The chemical problem at this site was how to lay helices across a sheet of mixed character. Our target, the lipoprotein LppE from Mycobacteriaceae, offered strands on which greasy side chains sat beside acidic and polar ones, bordered by equally varied loops. A binder had to cover the hydrocarbon without stranding the charges.

The target sequence: MRGAALWLPTAMAVVAASACSTPPSALGTRTAEVRIADGSAERFPVICNQYEWQWIIETPESDPGFTAIVNTGETVTAELVHLRGVDGFSGTFGRDVVGEGTARVDNGVFHISGTAFGGTEDDPAAMLDREFRISTDC

The starting design, a 69-residue minibinder: GPYSSRREYIKEIYRDILKQLAKAVFPDDPDDVEEFLDELENAADDNKEDYREVLRRLKAAVKERKKQQ

Computed backbone of the complex, before any changes:
């Protein structure tokens, strides 16, 4: 009389790996750090959209918030930065028009920096230049 | 997104920039801001998405106003 079935050692449950095949942040909100002049870094949620060679990086909330446009063709260039009430500053960089701006991508992090032209909460009409630095891991 | 094309999306970004800068030129008169924006938008329509040129003109207007102060 032959013995019982040899099913016990093969009853190993198929356990799907609990680790996501993508990072949780790939499906959630990405963040940016923004600094105006020598001010404190402020953190914002961002949505990053890519259209061919162009990235549009934008905070869901308009104010305080920002919009940045980076071209990623053969060279990485800053096209536009629009700051709205960030550390009390609202101003604009536009390539070849107003302010100064550069962009680079290092290890998947966008770094956008320059000088924007605009006003402050204390004196909105006193148009001036302010340095800005933005970094985001889109 | 809420926009039918990237072109429309970028156009709205520039409109927000123009609003921000126009308030700096006319800080005490919202009617002057709206009139100025209407003129700039008409020029942008004529140039079909050359909002960089519109922005350049606005910057020049801001600089001219600061000289008179």
């Amino acid at each position: 009389m032959r013995g019982a079935a040899l099913w016990l050692p093969t009853a190993m449950a198929v356990v799907a790996a609990s680790a996501c095949s993508t990072p949780p942040s790939a499906l959630g909100t990405r963040t940016a750090e923004v600094r105006i002049a020598d001010g404190s870094a402020e953190r914002f949620p961002v949505i990053c959209n890519q259209y061919e060679w162009q990235w549009i990086i934008e905070t869901p909330e308009s104010d305080p918030g920002f919009t940045a446009i980076v071209n990623t063709g053969e060279t990485v260039t800053a096209e536009l930065v629009h700051l709205r009430g960030v550390d009390g500053f609202s101003g604009t960089f536009g390539r070849d028009v107003v302010g100064e701006g550069t962009a680079r991508v290092d290890n998947g992090v966008f770094h956008i920096s320059g000088t924007a032209f605009g006003g402050t909460e204390d004196d909105p009409a006193a148009m001036l230049d302010r340095e800005f630095r933005i970094s985001t891991d889109c | 997104g809420p926009y039918s094309s990237r072109r429309e999306y970028i156009k709205e970004i520039y409109r927000d920039i123009l609003k921000q800068l126009a308030k700096a030129v006319f800080p005490d008169d919202p009617d002057d801001v709206e009139e100025f924006l209407d003129e700039l938008e008409n020029a942008a329509d004529d140039n079909k998405e050359d909002y960089r040129e519109v922005l350049r003109r606005l910057k020049a207007a801001v600089k001219e106003r600061k000289k008179q102060q």

None of these binders was made or assayed; structures and outcomes alike were computed.

At the start, the binder's first helix ran from the target's Tyr51, Ile56 and Glu58 across Leu80, His82 and Thr92. Its third helix met the target's Arg95 to Val98 loop, Phe117 and Met127. Each candidate was built on, and compared with, the best design so far, which we'll call the template.

## Candidate 1

With Leu21Thr+Lys59Arg applied, predicted binding was reduced. Leu21, on the first helix, had only grazed the target's Phe117 and Met127. Lys59, on the third, had hydrogen-bonded to the target's Val97 backbone and rested against Val98. Arginine kept the charge but changed the shape. No reliable pose emerged, so we couldn't tell what either replacement did.

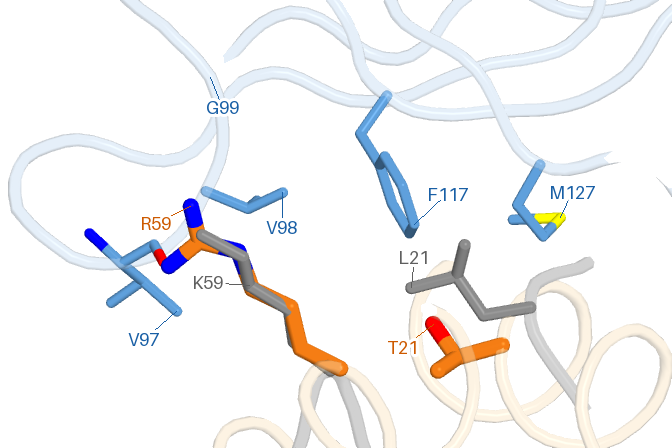
Leu21Thr+Lys59Arg on the template's pose, with old side chains gray, new ones orange, and target residues, including Val97, Val98, Phe117 and Met127, blue. The close-ups each come from a single predicted structure, whose polar contacts are dashed; the discussion ignores those that don't recur across predictions.

## Candidate 2

The Ser5Tyr+Tyr9Lys mutant was expected to bind more avidly than the template. Near the start of the first helix, Ser5 had made no lasting contact, whereas Tyr5 leaned on the target's Tyr51. Lys9 gave up the old tyrosine's packing on the target's Tyr51, Ile56 and Glu58, and traded its hydrogen bond to Glu58 for a salt bridge. Plausibly the pair divided the work, ring against ring and charge against charge. This became the template.

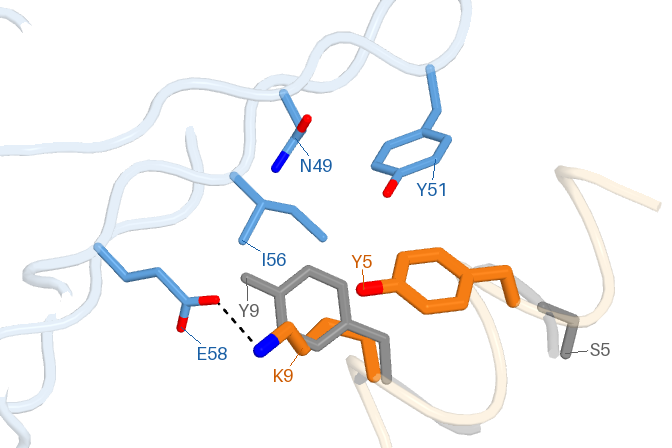
Ser5Tyr+Tyr9Lys beside the target's Tyr51, Ile56 and Glu58.

## Candidate 3

When the binder took on Pro2Val+Ile17Ser+Lys59Gln, its predicted engagement was badly impaired. Val2 sat more firmly on the target's Tyr51, and Gln59 reached Phe117 but lost the bond to the Val97 backbone. Midway along the first helix, Ile17 had covered the target's Leu80, His82 and Thr92; serine kept only Thr92, adding a hydrogen bond. That bond was perhaps poor payment for the lost hydrophobic cover.

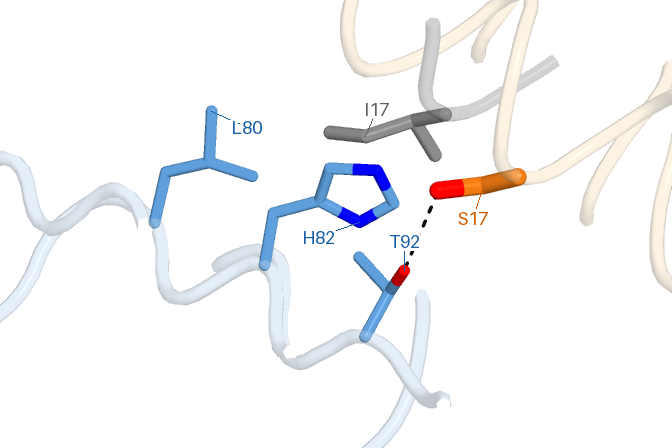
Ile17Ser with the target's Leu80, His82 and Thr92.

## Candidate 4

With Ile10Met+Lys63Phe applied, binding was predicted to weaken. Ile10 had brushed the target's Gln54, Ile56 and Ile69, and methionine settled against Ile69. On the third helix, Lys63 had lacked a steady partner, while phenylalanine found the target's Phe117. The binder's Val25 slipped off the target's Met127, but otherwise the contacts looked favorable and did not explain the decline.

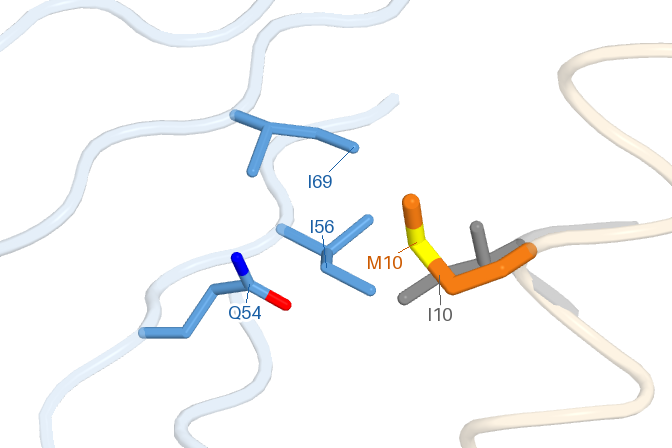
Ile10Met near the target's Gln54, Ile56 and Ile69.

## Candidate 5

The Ile17Leu+Lys63Phe mutant was expected to bind less avidly than the template. This time Phe63, like the lysine, found no stable contact. Leu17 held the target's Thr92 but let go of Leu80 and His82. The pose shifted, taking the binder's Tyr5 to the target's Ile56 and Glu58 and loosening its Gln20 from Leu83 and Ser90. Moving a side chain's branch point may have altered how the helix sat.

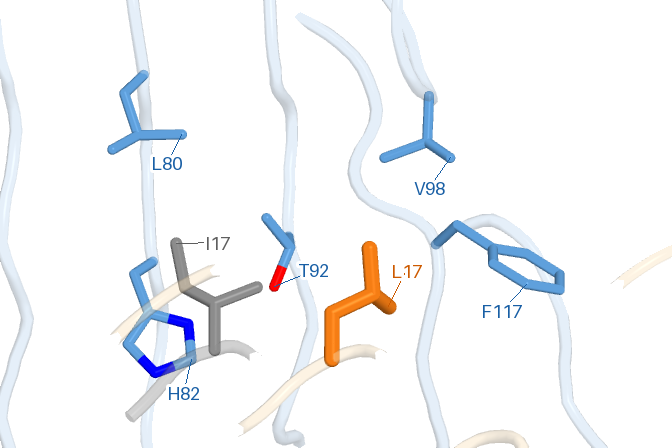
Ile17Leu among the target's Leu80, His82, Thr92, Val98 and Phe117.

## Candidate 6

Once the binder took on Tyr14Phe+Ile17Leu, its modelled engagement fell sharply. Tyr14, on the first helix, had lain against the target's Leu80; in a shifted pose, phenylalanine also touched Gly94 and Val97. Leu17 again left Leu80 and His82, now meeting Thr92 and Val98. The binder's Arg6 lost the target's Tyr51, and its Gln20 lost the Leu83 backbone. We couldn't separate the missing hydroxyl from this rearrangement.

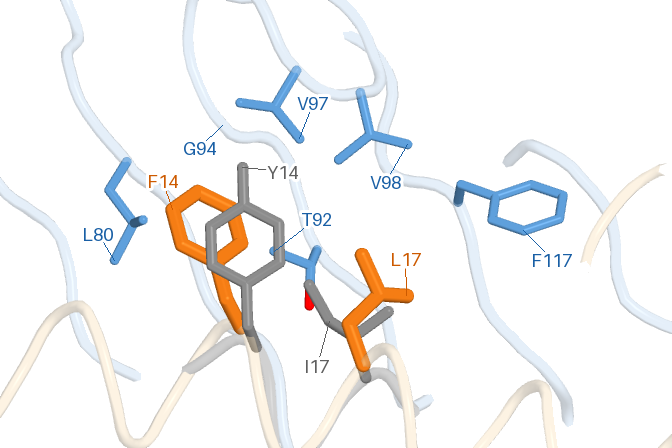
Tyr14Phe+Ile17Leu, with the old binder laid onto the new pose, near the target's Leu80, Thr92, Gly94, Val97 and Val98.

## Candidate 7

With Asp16Glu+Arg56Gly applied, predicted binding was roughly maintained. Asp16, on the first helix, had skimmed the target's His82. Arg56, on the third, had bonded to the target's Asp96 backbone and lain against Val97. Neither replacement made steady contact. The pose moved, and the binder's Tyr5 gained the target's Ile56 and Glu58, possibly offsetting the losses. Arg56 seemed dispensable here, but the template stayed unchanged.

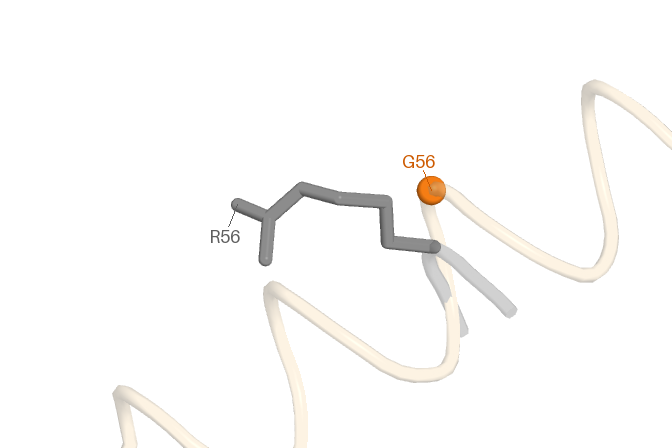
Arg56Gly, with the old binder laid onto the new pose and no target residue close enough to draw.

## Candidate 8

The Arg6Phe+Lys9Asn mutant was expected to bind far less avidly than the template. Arg6 had rested on the target's Tyr51 and hydrogen-bonded to Gln54, while Lys9 had paired with Glu58. The candidate had no trustworthy pose. Stripping positive charge from beside an acidic strand was a reasonable suspect, though neither mutation was tried alone.

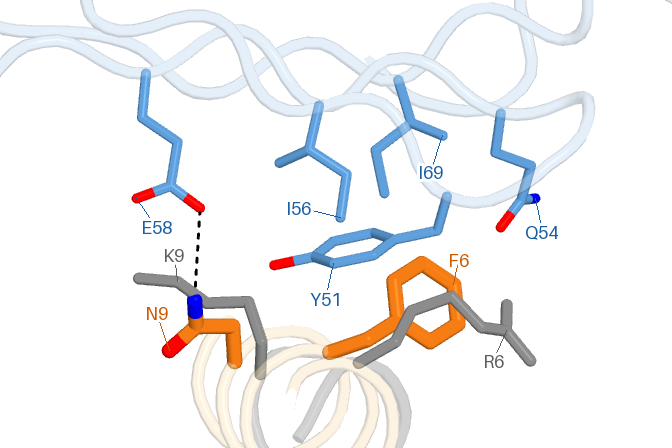
Arg6Phe+Lys9Asn with the target's Tyr51, Gln54, Ile56 and Glu58.

## Candidate 9

When the binder took on Lys9Arg+Arg52Met+Val62Leu, its predicted engagement was impaired. Arg9 preserved the bridge to the target's Glu58, and Leu62 added Met127 to valine's contact with Phe117. On the third helix, Arg52 had formed salt bridges with the target's Glu79 and Asp96, despite the nearby Arg95; methionine kept only the packing on Val97. The binder's Lys48 took over Glu79, but probably didn't fully compensate.

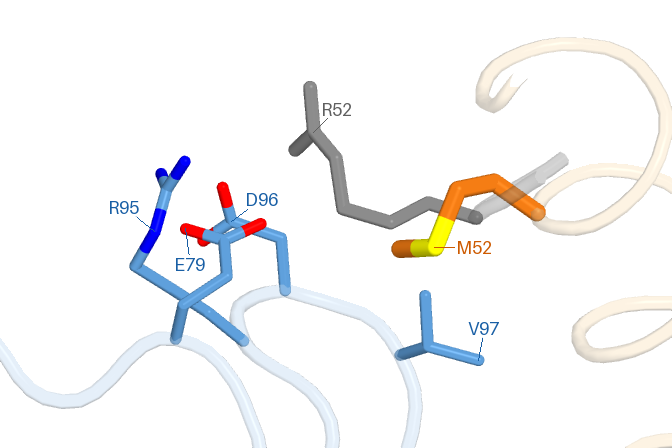
Arg52Met facing the target's Glu79, Arg95, Asp96 and Val97.

## Candidate 10

With Tyr5Arg+Asp16Glu applied, computed binding was reduced. Glu16, like aspartate, merely skimmed the target's His82. Arg5 abandoned the tyrosine's contact with the target's Tyr51 and found nothing steady instead. Since Asp16Glu had been tolerated in candidate 7, albeit in different company, the lost ring was the likelier cause.

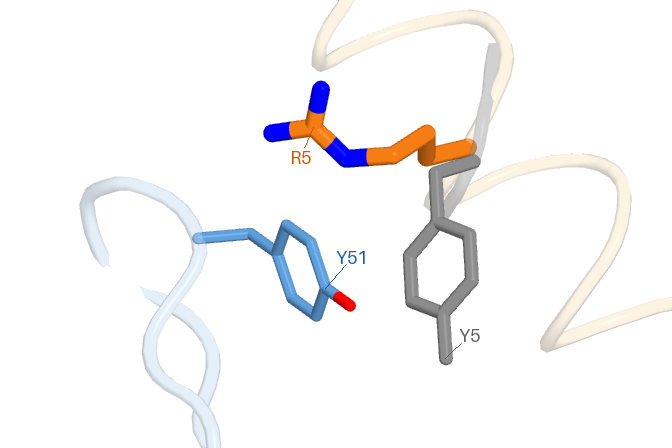
Tyr5Arg beside the target's Tyr51.

## Candidate 11

The Gln20Lys+Val25Tyr+Lys59Leu mutant was expected to bind much less avidly than the template. Late in the first helix, Gln20 had hydrogen-bonded to the target's His82 and Leu83 backbone and touched Ser90; lysine held none of these. Tyr25 only brushed the target's Met127, where valine had packed. Leu59 kept the target's Val98, but its hydrocarbon side chain couldn't bond to the Val97 backbone. The pose also shifted, leaving no single culprit.

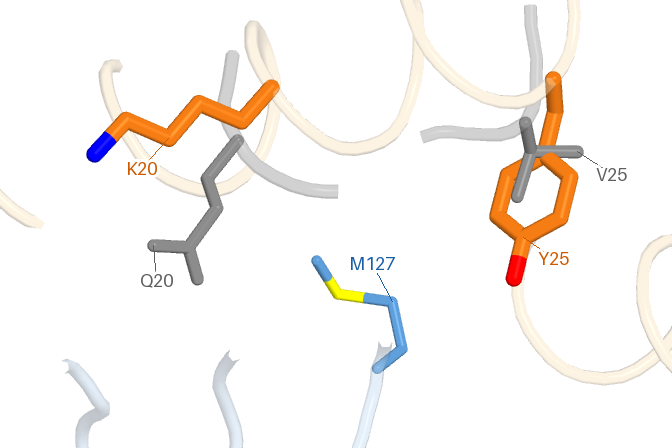
Gln20Lys+Val25Tyr, with the old binder laid onto the new pose, near the target's Met127.

## Candidate 12

Once the binder took on Val62Tyr+Lys66Arg, its modelled engagement declined. Toward the end of the third helix, Val62 had sat on the target's Phe117, while Lys66 had packed on Met127 and bonded to its backbone. Tyr62 left Phe117 and assumed lysine's role, with Arg66 hardly reaching Met127. The larger side chains apparently relocated an interaction while giving up hydrophobic contact.

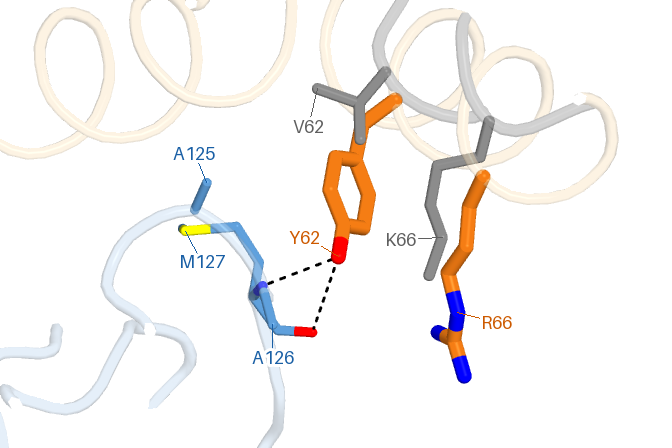
Val62Tyr+Lys66Arg, with the old binder laid onto the new pose, beside the target's Ala125, Ala126 and Met127.

## Candidate 13

With Ile13Ala+Ile17Leu+Gln20Arg applied, predicted binding was greatly enhanced. The pose shifted along the first helix. Ile13 had touched the target's Thr67; Ala13 instead lay against Leu80 and His82, its backbone hydrogen-bonded to Thr92. Leu17 left those same residues for the target's Val98 and Phe117. Arg20 surrendered glutamine's hydrogen bonds and only grazed the target's Ser90, Pro124 and Ala125.

Recall that Ile17Leu had appeared in two losing candidates. Here, we could infer, a small alanine let the helix approach the sheet and covered the patch that leucine vacated, although no mutation was isolated. The trio went forward as the new template.

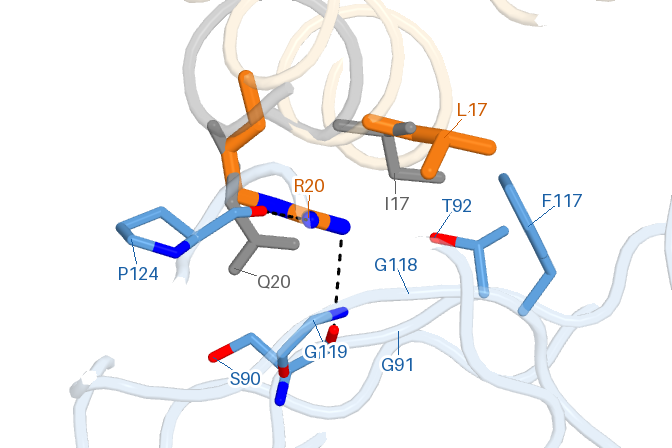
Ile17Leu+Gln20Arg, with the old binder laid onto the new pose, near the target's Ser90, Thr92, Phe117 and Pro124.

## Candidate 14

The Lys9Arg+Ile10Tyr mutant was expected to bind far less avidly than this template. Arg9 reproduced lysine's contacts with the target's Glu58 and Thr67, and Tyr10 added Leu80 to isoleucine's contact with Ile69. However, the binder's Tyr3 lost its hydrogen bond to the target's Glu52, and its Arg6 lost a salt bridge to Glu79. The extra bulk may have disturbed the helix's seating.

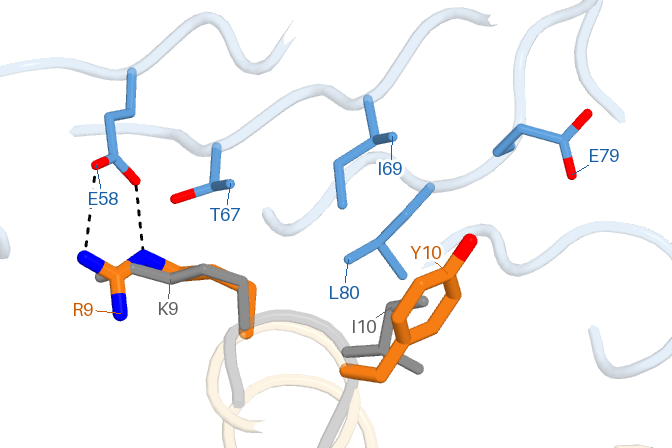
Lys9Arg+Ile10Tyr with the target's Glu58, Thr67, Ile69, Glu79 and Leu80.

## Candidate 15

When the binder took on Tyr14Met+Leu17Ser+Lys59Pro, its predicted engagement was severely impaired. Tyr14 had covered the target's Thr92, Gly94 and Val97; Leu17, its Val98 and Phe117; and Lys59, its Phe117 and Met127. No dependable pose remained. Serine offered little hydrophobic surface, and proline tends to break helices, so both packing and fold could have suffered.

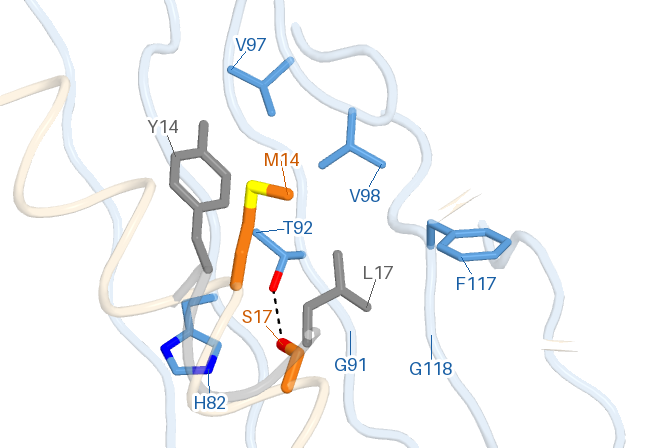
Tyr14Met+Leu17Ser near the target's Thr92, Val97, Val98 and Phe117.

## Candidate 16

With Arg6Lys+Lys59Leu applied, computed binding was greatly reduced. Lys6 kept the charge but lost arginine's bridge to the target's Glu79, lying on Gln54 and Ile69 instead. Leu59 touched the target's Val98 rather than Phe117 and Met127. The binder's Lys48 also lost Glu79, though its Arg52 picked that acid up. Side-chain reach may have mattered at both mutated positions.

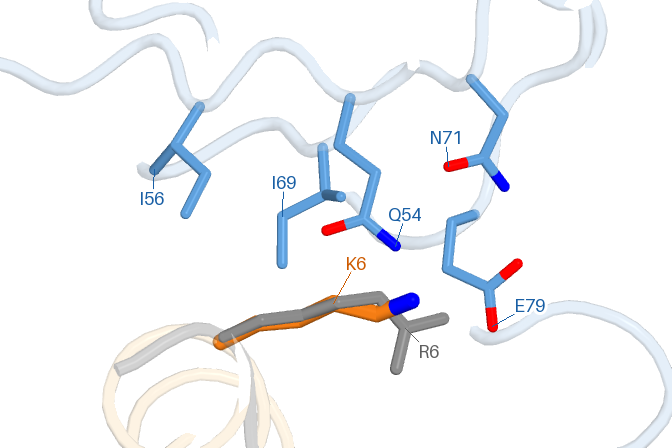
Arg6Lys among the target's Gln54, Ile69 and Glu79.

## What the target wanted

The best design overall was candidate 13, carrying Ser5Tyr+Tyr9Lys+Ile13Ala+Ile17Leu+Gln20Arg. It was predicted to bind far better than the starting design, with a confidently modelled interface.

Its sequence: GPYSYRREKIKEAYRDLLKRLAKAVFPDDPDDVEEFLDELENAADDNKEDYREVLRRLKAAVKERKKQQ

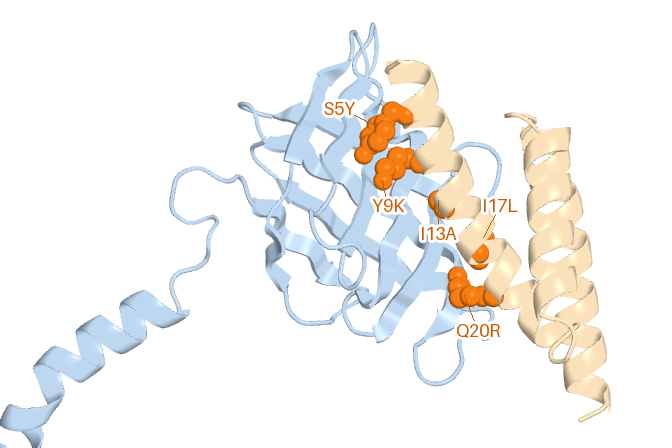
The final complex, with the target pale blue, the binder pale orange, and side chains that differ from the start as orange spheres.

On the first helix, the predictions favored an aromatic residue at position 5, ultimately against the target's Ile56 and Glu58, with Lys9 and Arg6 answering the target's Glu58 and Glu79. In the middle they favored a close hydrophobic fit: Ile10 on the target's Ile69, a small Ala13 over Leu80 and His82, Tyr14 across Thr92, Gly94 and Val97, and Leu17 on Val98 and Phe117. That leucine succeeded only alongside Ala13 and Arg20.

On the third helix, they favored long basic side chains, with Lys48 at the target's Glu79, Arg52 at Asp96 and Val97, and Lys59 across Phe117 and Met127. A compact Val62 also rested on the target's Met127.

They disfavored serine at binder position 17, larger residues at 10 or 62, and every replacement tried for Arg6 or Lys59, although each came with other mutations. Above all, neither conserving a charge nor adding a contact guaranteed better predicted binding; the favored side chains were those that fitted together across the sheet.